Fitting a minibinder to an archaeal K Homology domain

How does a small protein cover a patch of nonpolar side chains bordered by positive charges? It must shield the hydrocarbon from water without burying a charge that has no partner. That is the problem posed by this K Homology domain-containing protein from unclassified Methanosarcinales. All structures and outcomes here are computer predictions, and none has been measured.

The target sequence: MLRVADVINAIGRGFSPENAFLLLDDESLLFDVISIAHLTPKTLKRIKGRVIGRNGRTRRVIEDVTGVKISVYGKSIGIIGYPHQAIAAHDAIEMLINGSPHSAVYSFLEKKQRAEERFFFADDKRR

The starting binder, 82 residues long: SELIKQAQEEISTVINLLLQALKQTEKDYKEEVKDIIADGKNVEENLKKAKKRKEQIAKYKTDFAIMMIKKIIKKYKKLMNQ

Modelled complex:
């Protein structure tokens, strides 16, 4: 029943049924919501534009690097993904909200991805 | 009758979640309409888009809730036949 509420809420945050249903099928997935309801209407429009990017490029880059699904709808930004990837995407979006240049955000994500790969491949080198 | 009561409780939970979610969809829509009117740009076009988006979200939530209710009914029919 808890996962049913998550799916319904994800649909309400603008996710497609296909993406929202992932929450039902995989209990390891996290549904995270960043509220931007406190922003003025002008700032809200600007922030949503920064997160989506021209032709959706920024959202697509974040999704491709982290493997998460992102939805920008109303006064929130929704994230579906595994915990480490959802945290990385959350932090990248917070950087965008706080005015960081897109290049800095992409560099941050690249460093996070490299650190994740080292963790997977470095276990047998621990002393 | 214990199984029937359990099925009714699970179905009621899904219905209550749907009703709360549809209320929120309407509130979000009304707030979006206020924002569109206040912005004053492309009002007619943006109102149509907002209404269509609200209707689509409401449909998706309802369709999912119906699917879950059907699964609950099937689950308890199987249990009652054991």
């Amino acid at each position: 029943m808890l996962r049913v509420a998550d799916v319904i809420n994800a649909i309400g945050r603008g996710f497609s049924p296909e993406n929202a249903f992932l929450l039902l099928d995989d209990e390891s997935l996290l549904f995270d919501v960043i509220s931007i309801a406190h922003l003025t209407p002008k700032t809200l429009k600007r922030i949503k534009g920064r997160v989506i990017g021209r032709n959706g490029r920024t959202r697509r880059v974040i999704e491709d690097v982290t493997g998460v699904k992102i939805s920008v709808y109303g006064k929130s930004i929704g994230i579906i993904g595994y915990p480490h990837q959802a945290i990385a995407a959350h932090d990248a979006i917070e950087m965008l909200i706080n005015g960081s240049p897109h290049s800095a955000v992409y560099s941050f994500l690249e460093k996070k991805q490299r650190a994740e790969e080292r963790f997977f491949f470095a276990d047998d080198k621990r002393r | 009758s214990e199984l029937i009561k359990q099925a009714q409780e699970e179905i009621s939970t899904v219905i209550n979640l749907l009703l709360q979610a549809l209320k929120q969809t309407e509130k979000d829509y009304k707030e979006e309409v206020k924002d569109i009117i206040a912005d004053g740009k492309n009002v007619e076009e943006n109102l149509k888009k907002a209404k269509k988006r609200k209707e689509q979200i409401a449909k998706y939530k309802t369709d999912f809730a119906i699917m879950m209710i059907k699964k609950i009914i099937k689950k308890y029919k199987k249990l009652m036949n054991q």

The binder meets the target with two helices. Each variant makes one replacement in the template, our best design so far, and is compared with it.

1. Would L17F make the binder better? Probably not; it looks worse. Binder L17, in the first helix, rests against target A5, whereas the phenylalanine variant cannot be placed on the target with confidence. The ring may be too bulky, but we have no reliable contacts to confirm that.

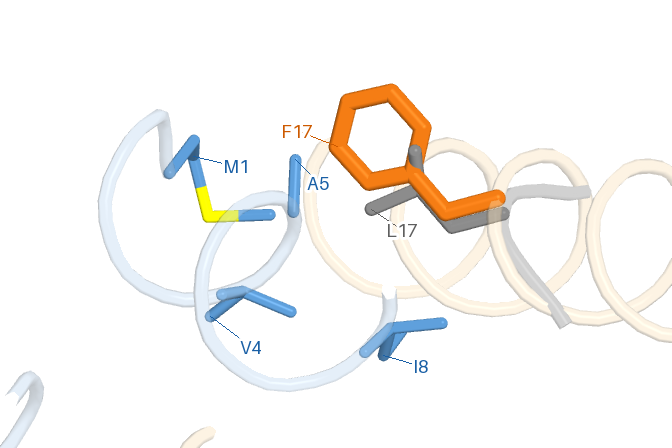
L17F near target M1, V4, A5 and I8, with the old side chain gray, the new one orange and target residues blue. Dashes in these pictures mark polar contacts in a single prediction; the text goes by what most predictions agree on, which may be fewer bonds.

2. Should we worry that K41I might wreck binding? No, it is predicted to enhance it. This binder position lies in a loop, and neither lysine nor isoleucine keeps steady contact with the target. The contacts therefore leave the gain unexplained, though an effect on loop shape or overall charge is conceivable. K41I joins the template.

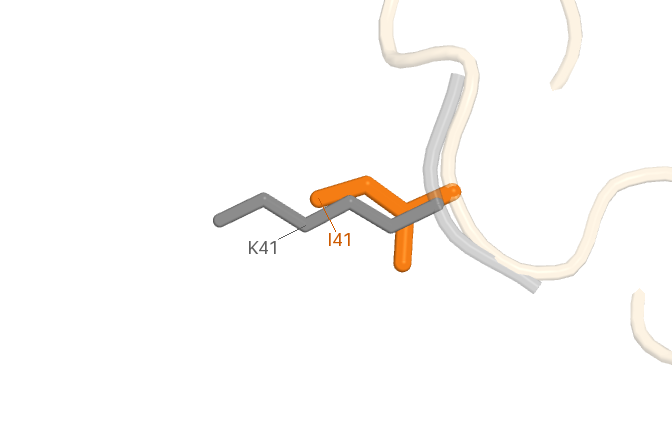
K41I, with no target residue close enough to be drawn.

3. Is the E31D variant worse at binding than the template? No, they are predicted to be comparable. Binder E31, in the first helix, only grazes target K75, and the shorter aspartate has no lasting partner. So faint a contact apparently contributes little. We keep E31.

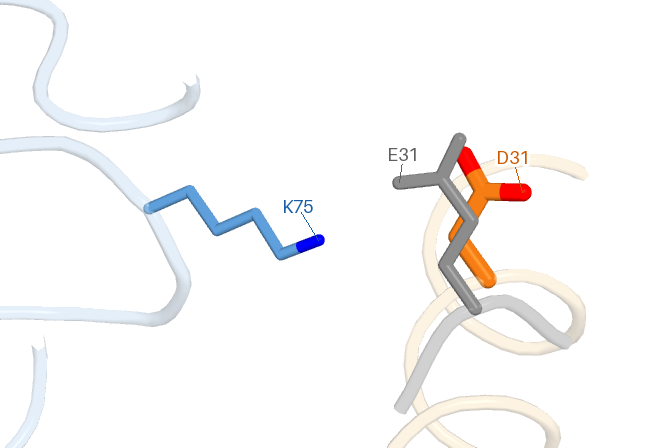
E31D beside target K75.

4. Is Y60W expected to increase affinity for the target? No; little change is expected. In the binder's second helix, either ring lies against target I11 and P17, and with tryptophan, binder L17 also reaches target V4. Both aromatics seem to cover this nonpolar spot adequately, so Y60 stays.

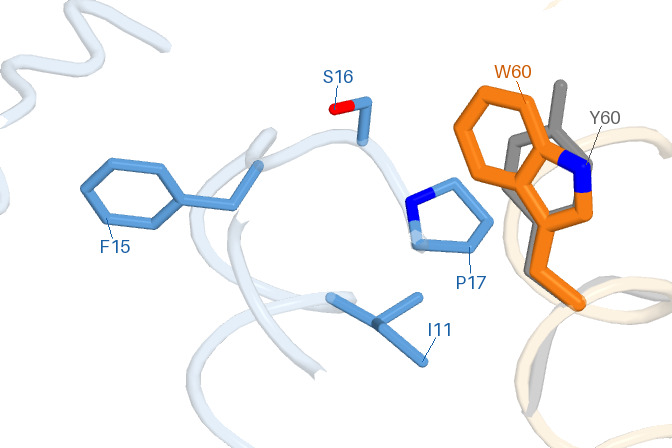
Y60W with target I11, F15, S16 and P17.

5. Would D28S improve the binder? Probably not; it looks far worse. Binder D28, in the first helix, forms a salt bridge with target R13. Serine has no charge to offer the arginine, and the variant has no dependable modelled position on the target. The charge pair may help anchor the helix, and we retain it.

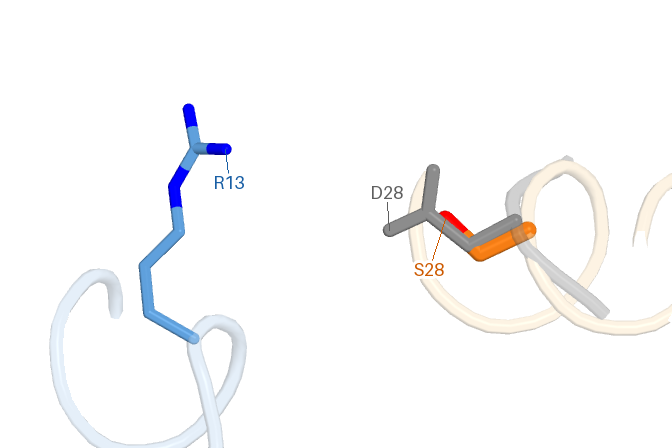
D28S beside target R13.

6. Is there reason to fear that K71R might spoil binding? No, the prediction leaves binding about where it is. Lysine and arginine, at this position in the binder's second helix, both just brush target L24. Trading one long, positive side chain for another at the margin seems to matter little, and K71 remains.

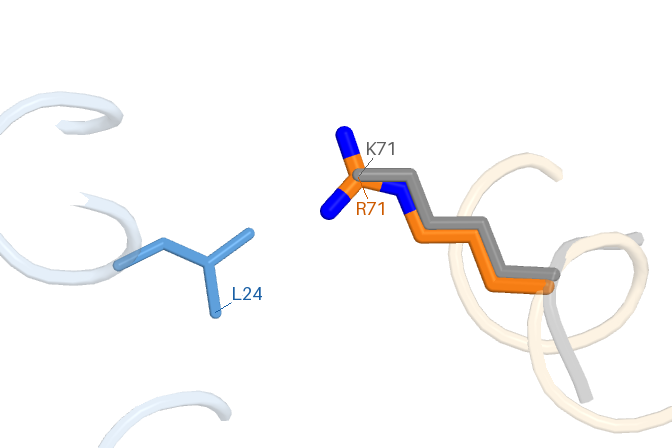
K71R beside target L24.

7. Does the A21G variant bind less well than the template? No, it is predicted to be far better. Binder position 21, in the first helix, makes only glancing contact with target I8 before and after, while binder L17 gains target V4. Glycine usually costs helix stability, but removing a methyl group may let this helix settle closer. That is a guess: Y60W brings the same new contact without benefit. A21G is carried forward.

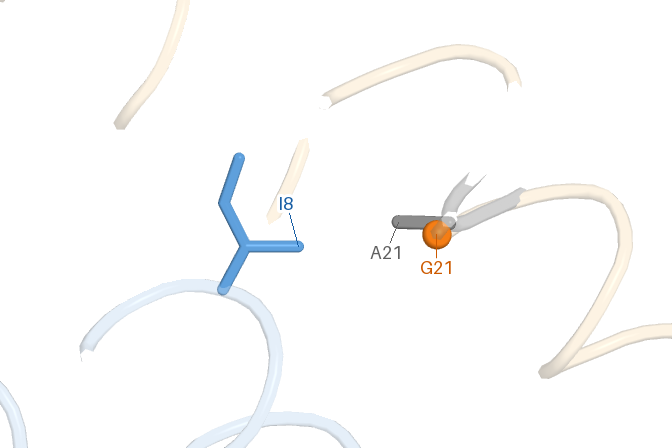
A21G beside target I8.

8. Should we expect D28L to raise affinity? No; a large decrease is expected. The binder's salt bridge to target R13 disappears, and leucine merely skims target G12. A small polar residue and a larger nonpolar one both fare badly here, which suggests that the negative charge is what counts. D28 stays.

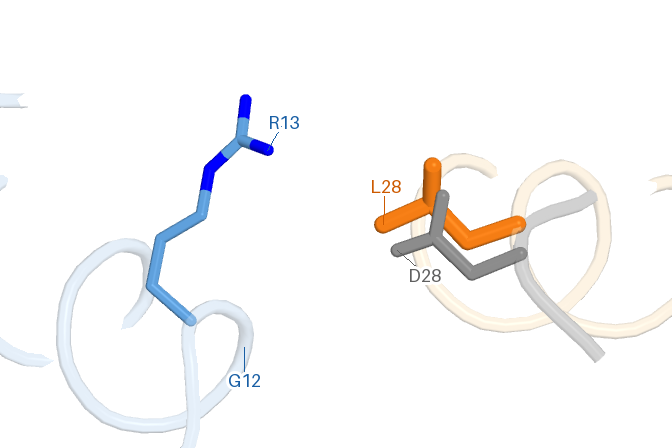
D28L with target G12 and R13.

9. Would K61Q make for a better binder? Probably, yes. Binder K61, in the second helix, lies against target I8 and I11. Glutamine keeps those contacts and adds a hydrogen bond to the backbone of I8. It also removes a charge from nonpolar surroundings, which could itself account for the gain. K61Q enters the template.

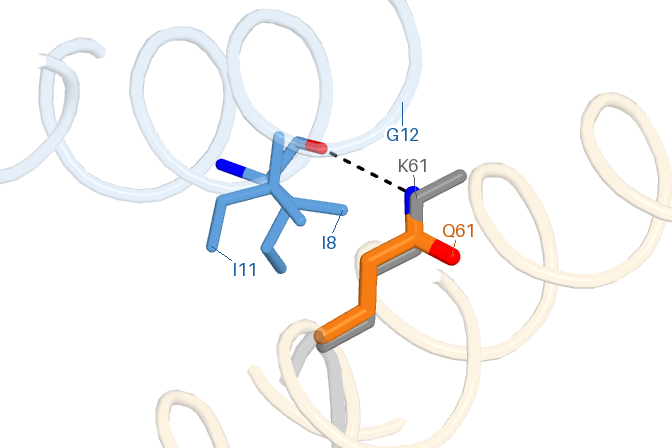
K61Q with target I8, I11 and G12.

10. Should we be concerned that F64M might damage binding? Yes, binding is predicted to worsen. Binder F64, in the second helix, nestles among target V4, V7, I8, F21 and L24. Methionine keeps V7 and F21 and reaches I11 and P17, but gives up V4, I8 and L24. Elsewhere, binder M68 gains target V7 and binder V14 loses target M1. A flexible chain seems a poor substitute for the broad ring.

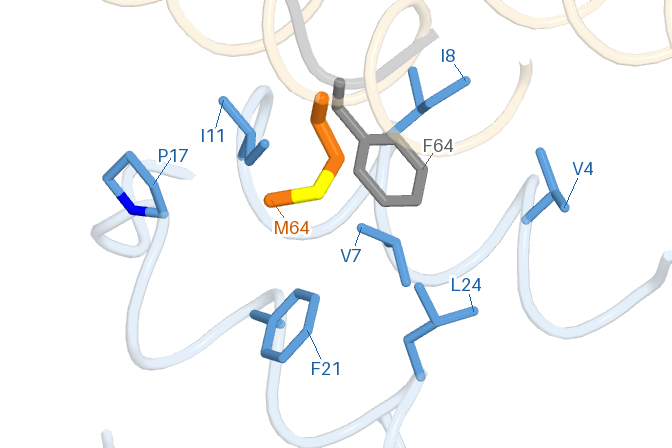
F64M among target V4, V7, I8, I11, P17, F21 and L24.

11. Is the F64G variant a weaker binder than the template? Yes, it is predicted to be weaker. Of the ring's contacts, only a trace with target F21 survives. Binder V14, I57 and M68 pick up target V4, G12 and V7 respectively, while binder E10 and V14 lose target M1 and binder Y60 loses target I11. This reshuffling apparently cannot make up for the vacated space.

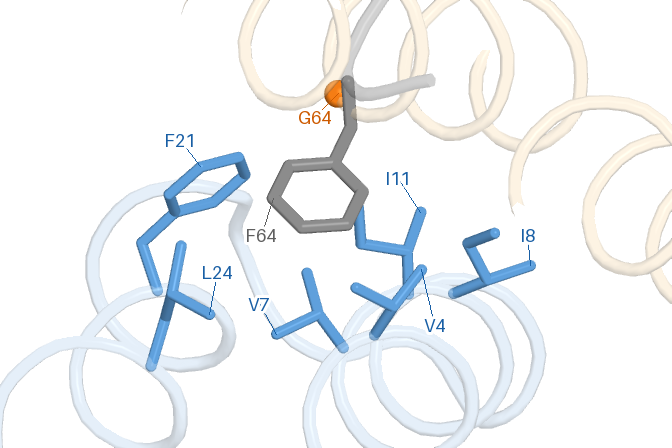
F64G among target V4, V7, I8, I11, F21 and L24.

12. Is F64V expected to strengthen binding? No; a decrease is expected. Valine touches target V7, I11 and F21, but misses the ring's other partners, V4, I8 and L24. Being nonpolar does not seem to be enough without the ring's reach.

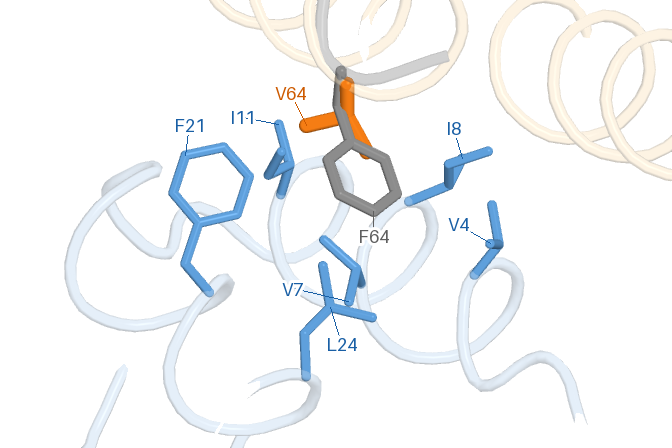
F64V among target V4, V7, I8, I11, F21 and L24.

13. Would F64L make the binder better? Probably not; it looks far worse. Leucine meets target V7, I8, I11 and F21, and binder E31 gains a salt bridge with target K75. These contacts do not tell us why it fares worse than even glycine. Every replacement tried here loses its hold on target V4 and L24, however, so spanning the patch may be the ring's contribution. We keep F64.

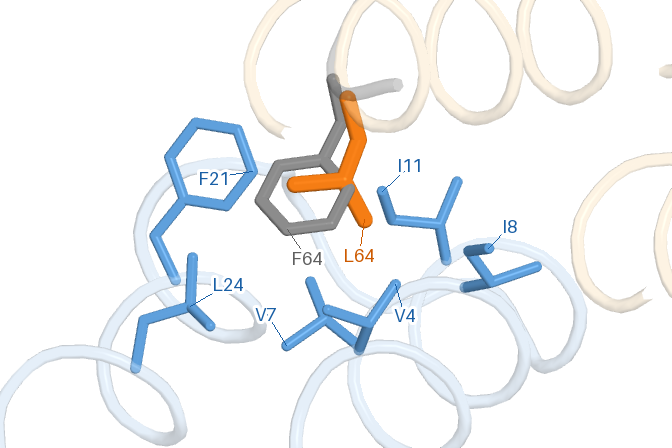
F64L among target V4, V7, I8, I11, F21 and L24.

14. Need we worry that V14F might hurt binding? Yes, the prediction is for weaker binding. Binder V14, in the first helix, sits against target M1. Phenylalanine reaches target V4 as well, but binder L17 and M68 both lose that residue. The ring may be crowding out its neighbours, so V14 stays.

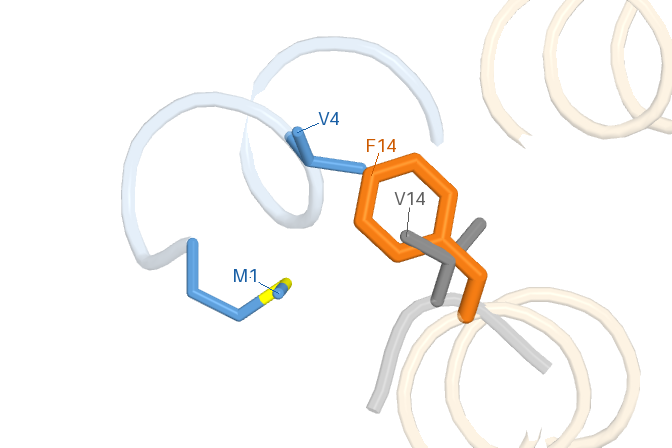
V14F with target M1 and V4.

15. Is the M68F variant worse at binding than the template? No, the two come out alike in the prediction. In the template, binder M68 rests on target V4 from the second helix, and phenylalanine adds target M1 and L24. There seems to be room for a ring, but wider contact brings no clear reward. M68 is retained.

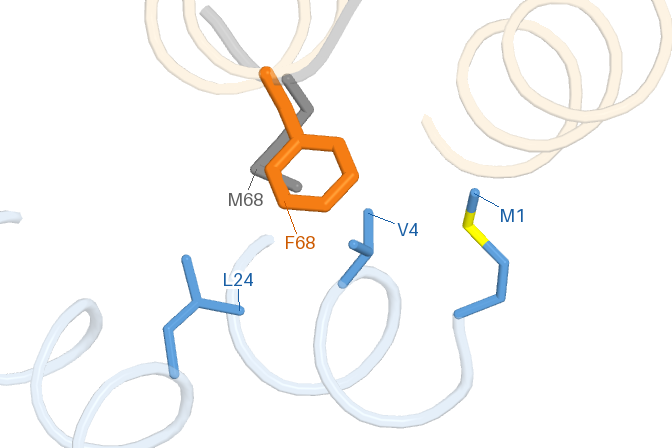
M68F with target M1, V4 and L24.

16. Is Q61M expected to increase affinity? No; essentially no change is expected. Methionine in the binder still lies against target I8 and I11 but cannot make glutamine's hydrogen bond to the I8 backbone. That bond therefore looks dispensable, and the benefit of K61Q may come from shedding the charge. Q61 stays.

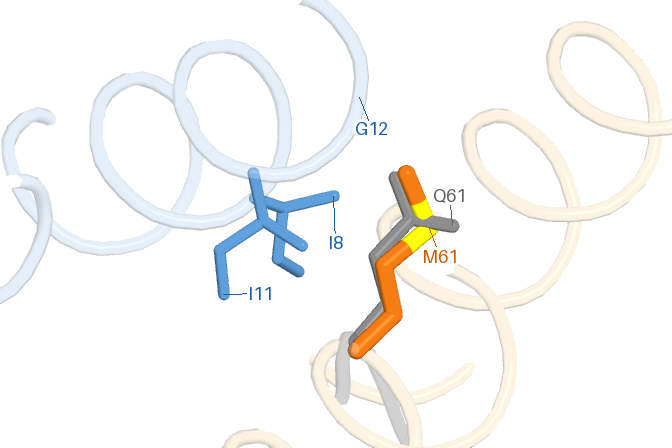
Q61M with target I8, I11 and G12.

The best design carries K41I, A21G and K61Q. It is predicted to bind far better than the starting binder, and its interface is modelled with confidence.

Its sequence: SELIKQAQEEISTVINLLLQGLKQTEKDYKEEVKDIIADGINVEENLKKAKKRKEQIAKYQTDFAIMMIKKIIKKYKKLMNQ

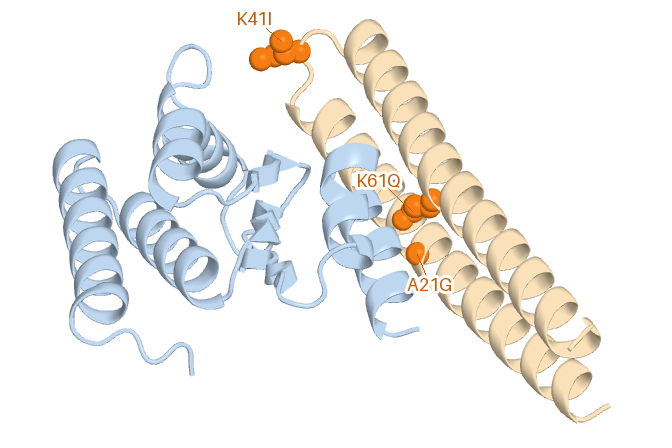
The whole final complex, with the target pale blue, the binder pale orange and the side chains that differ from the start as orange spheres.

So what does this target want from a binder? The predictions favor phenylalanine at binder position 64, spanning target V4, V7, I8, F21 and L24, and aspartate at 28, facing target R13. Around these, they favor an aromatic ring at 60, an uncharged glutamine or methionine at 61, and methionine or phenylalanine at 68. They also prefer glycine at 21 and isoleucine at loop position 41, for reasons that remain uncertain.

The final model has further support from positions left untested. Binder E10 and T13 rest on target M1, I57 on target I11 and Y73, and R53 on target Y73, with a hydrogen bond to the target's G14 backbone. Binder D35 and D39 pair with target K75 and K45.

The predictions argue against removing the charge at binder position 28, restoring lysine at 61, shrinking the ring at 64 to a nonaromatic residue, or putting phenylalanine in place of V14 or L17.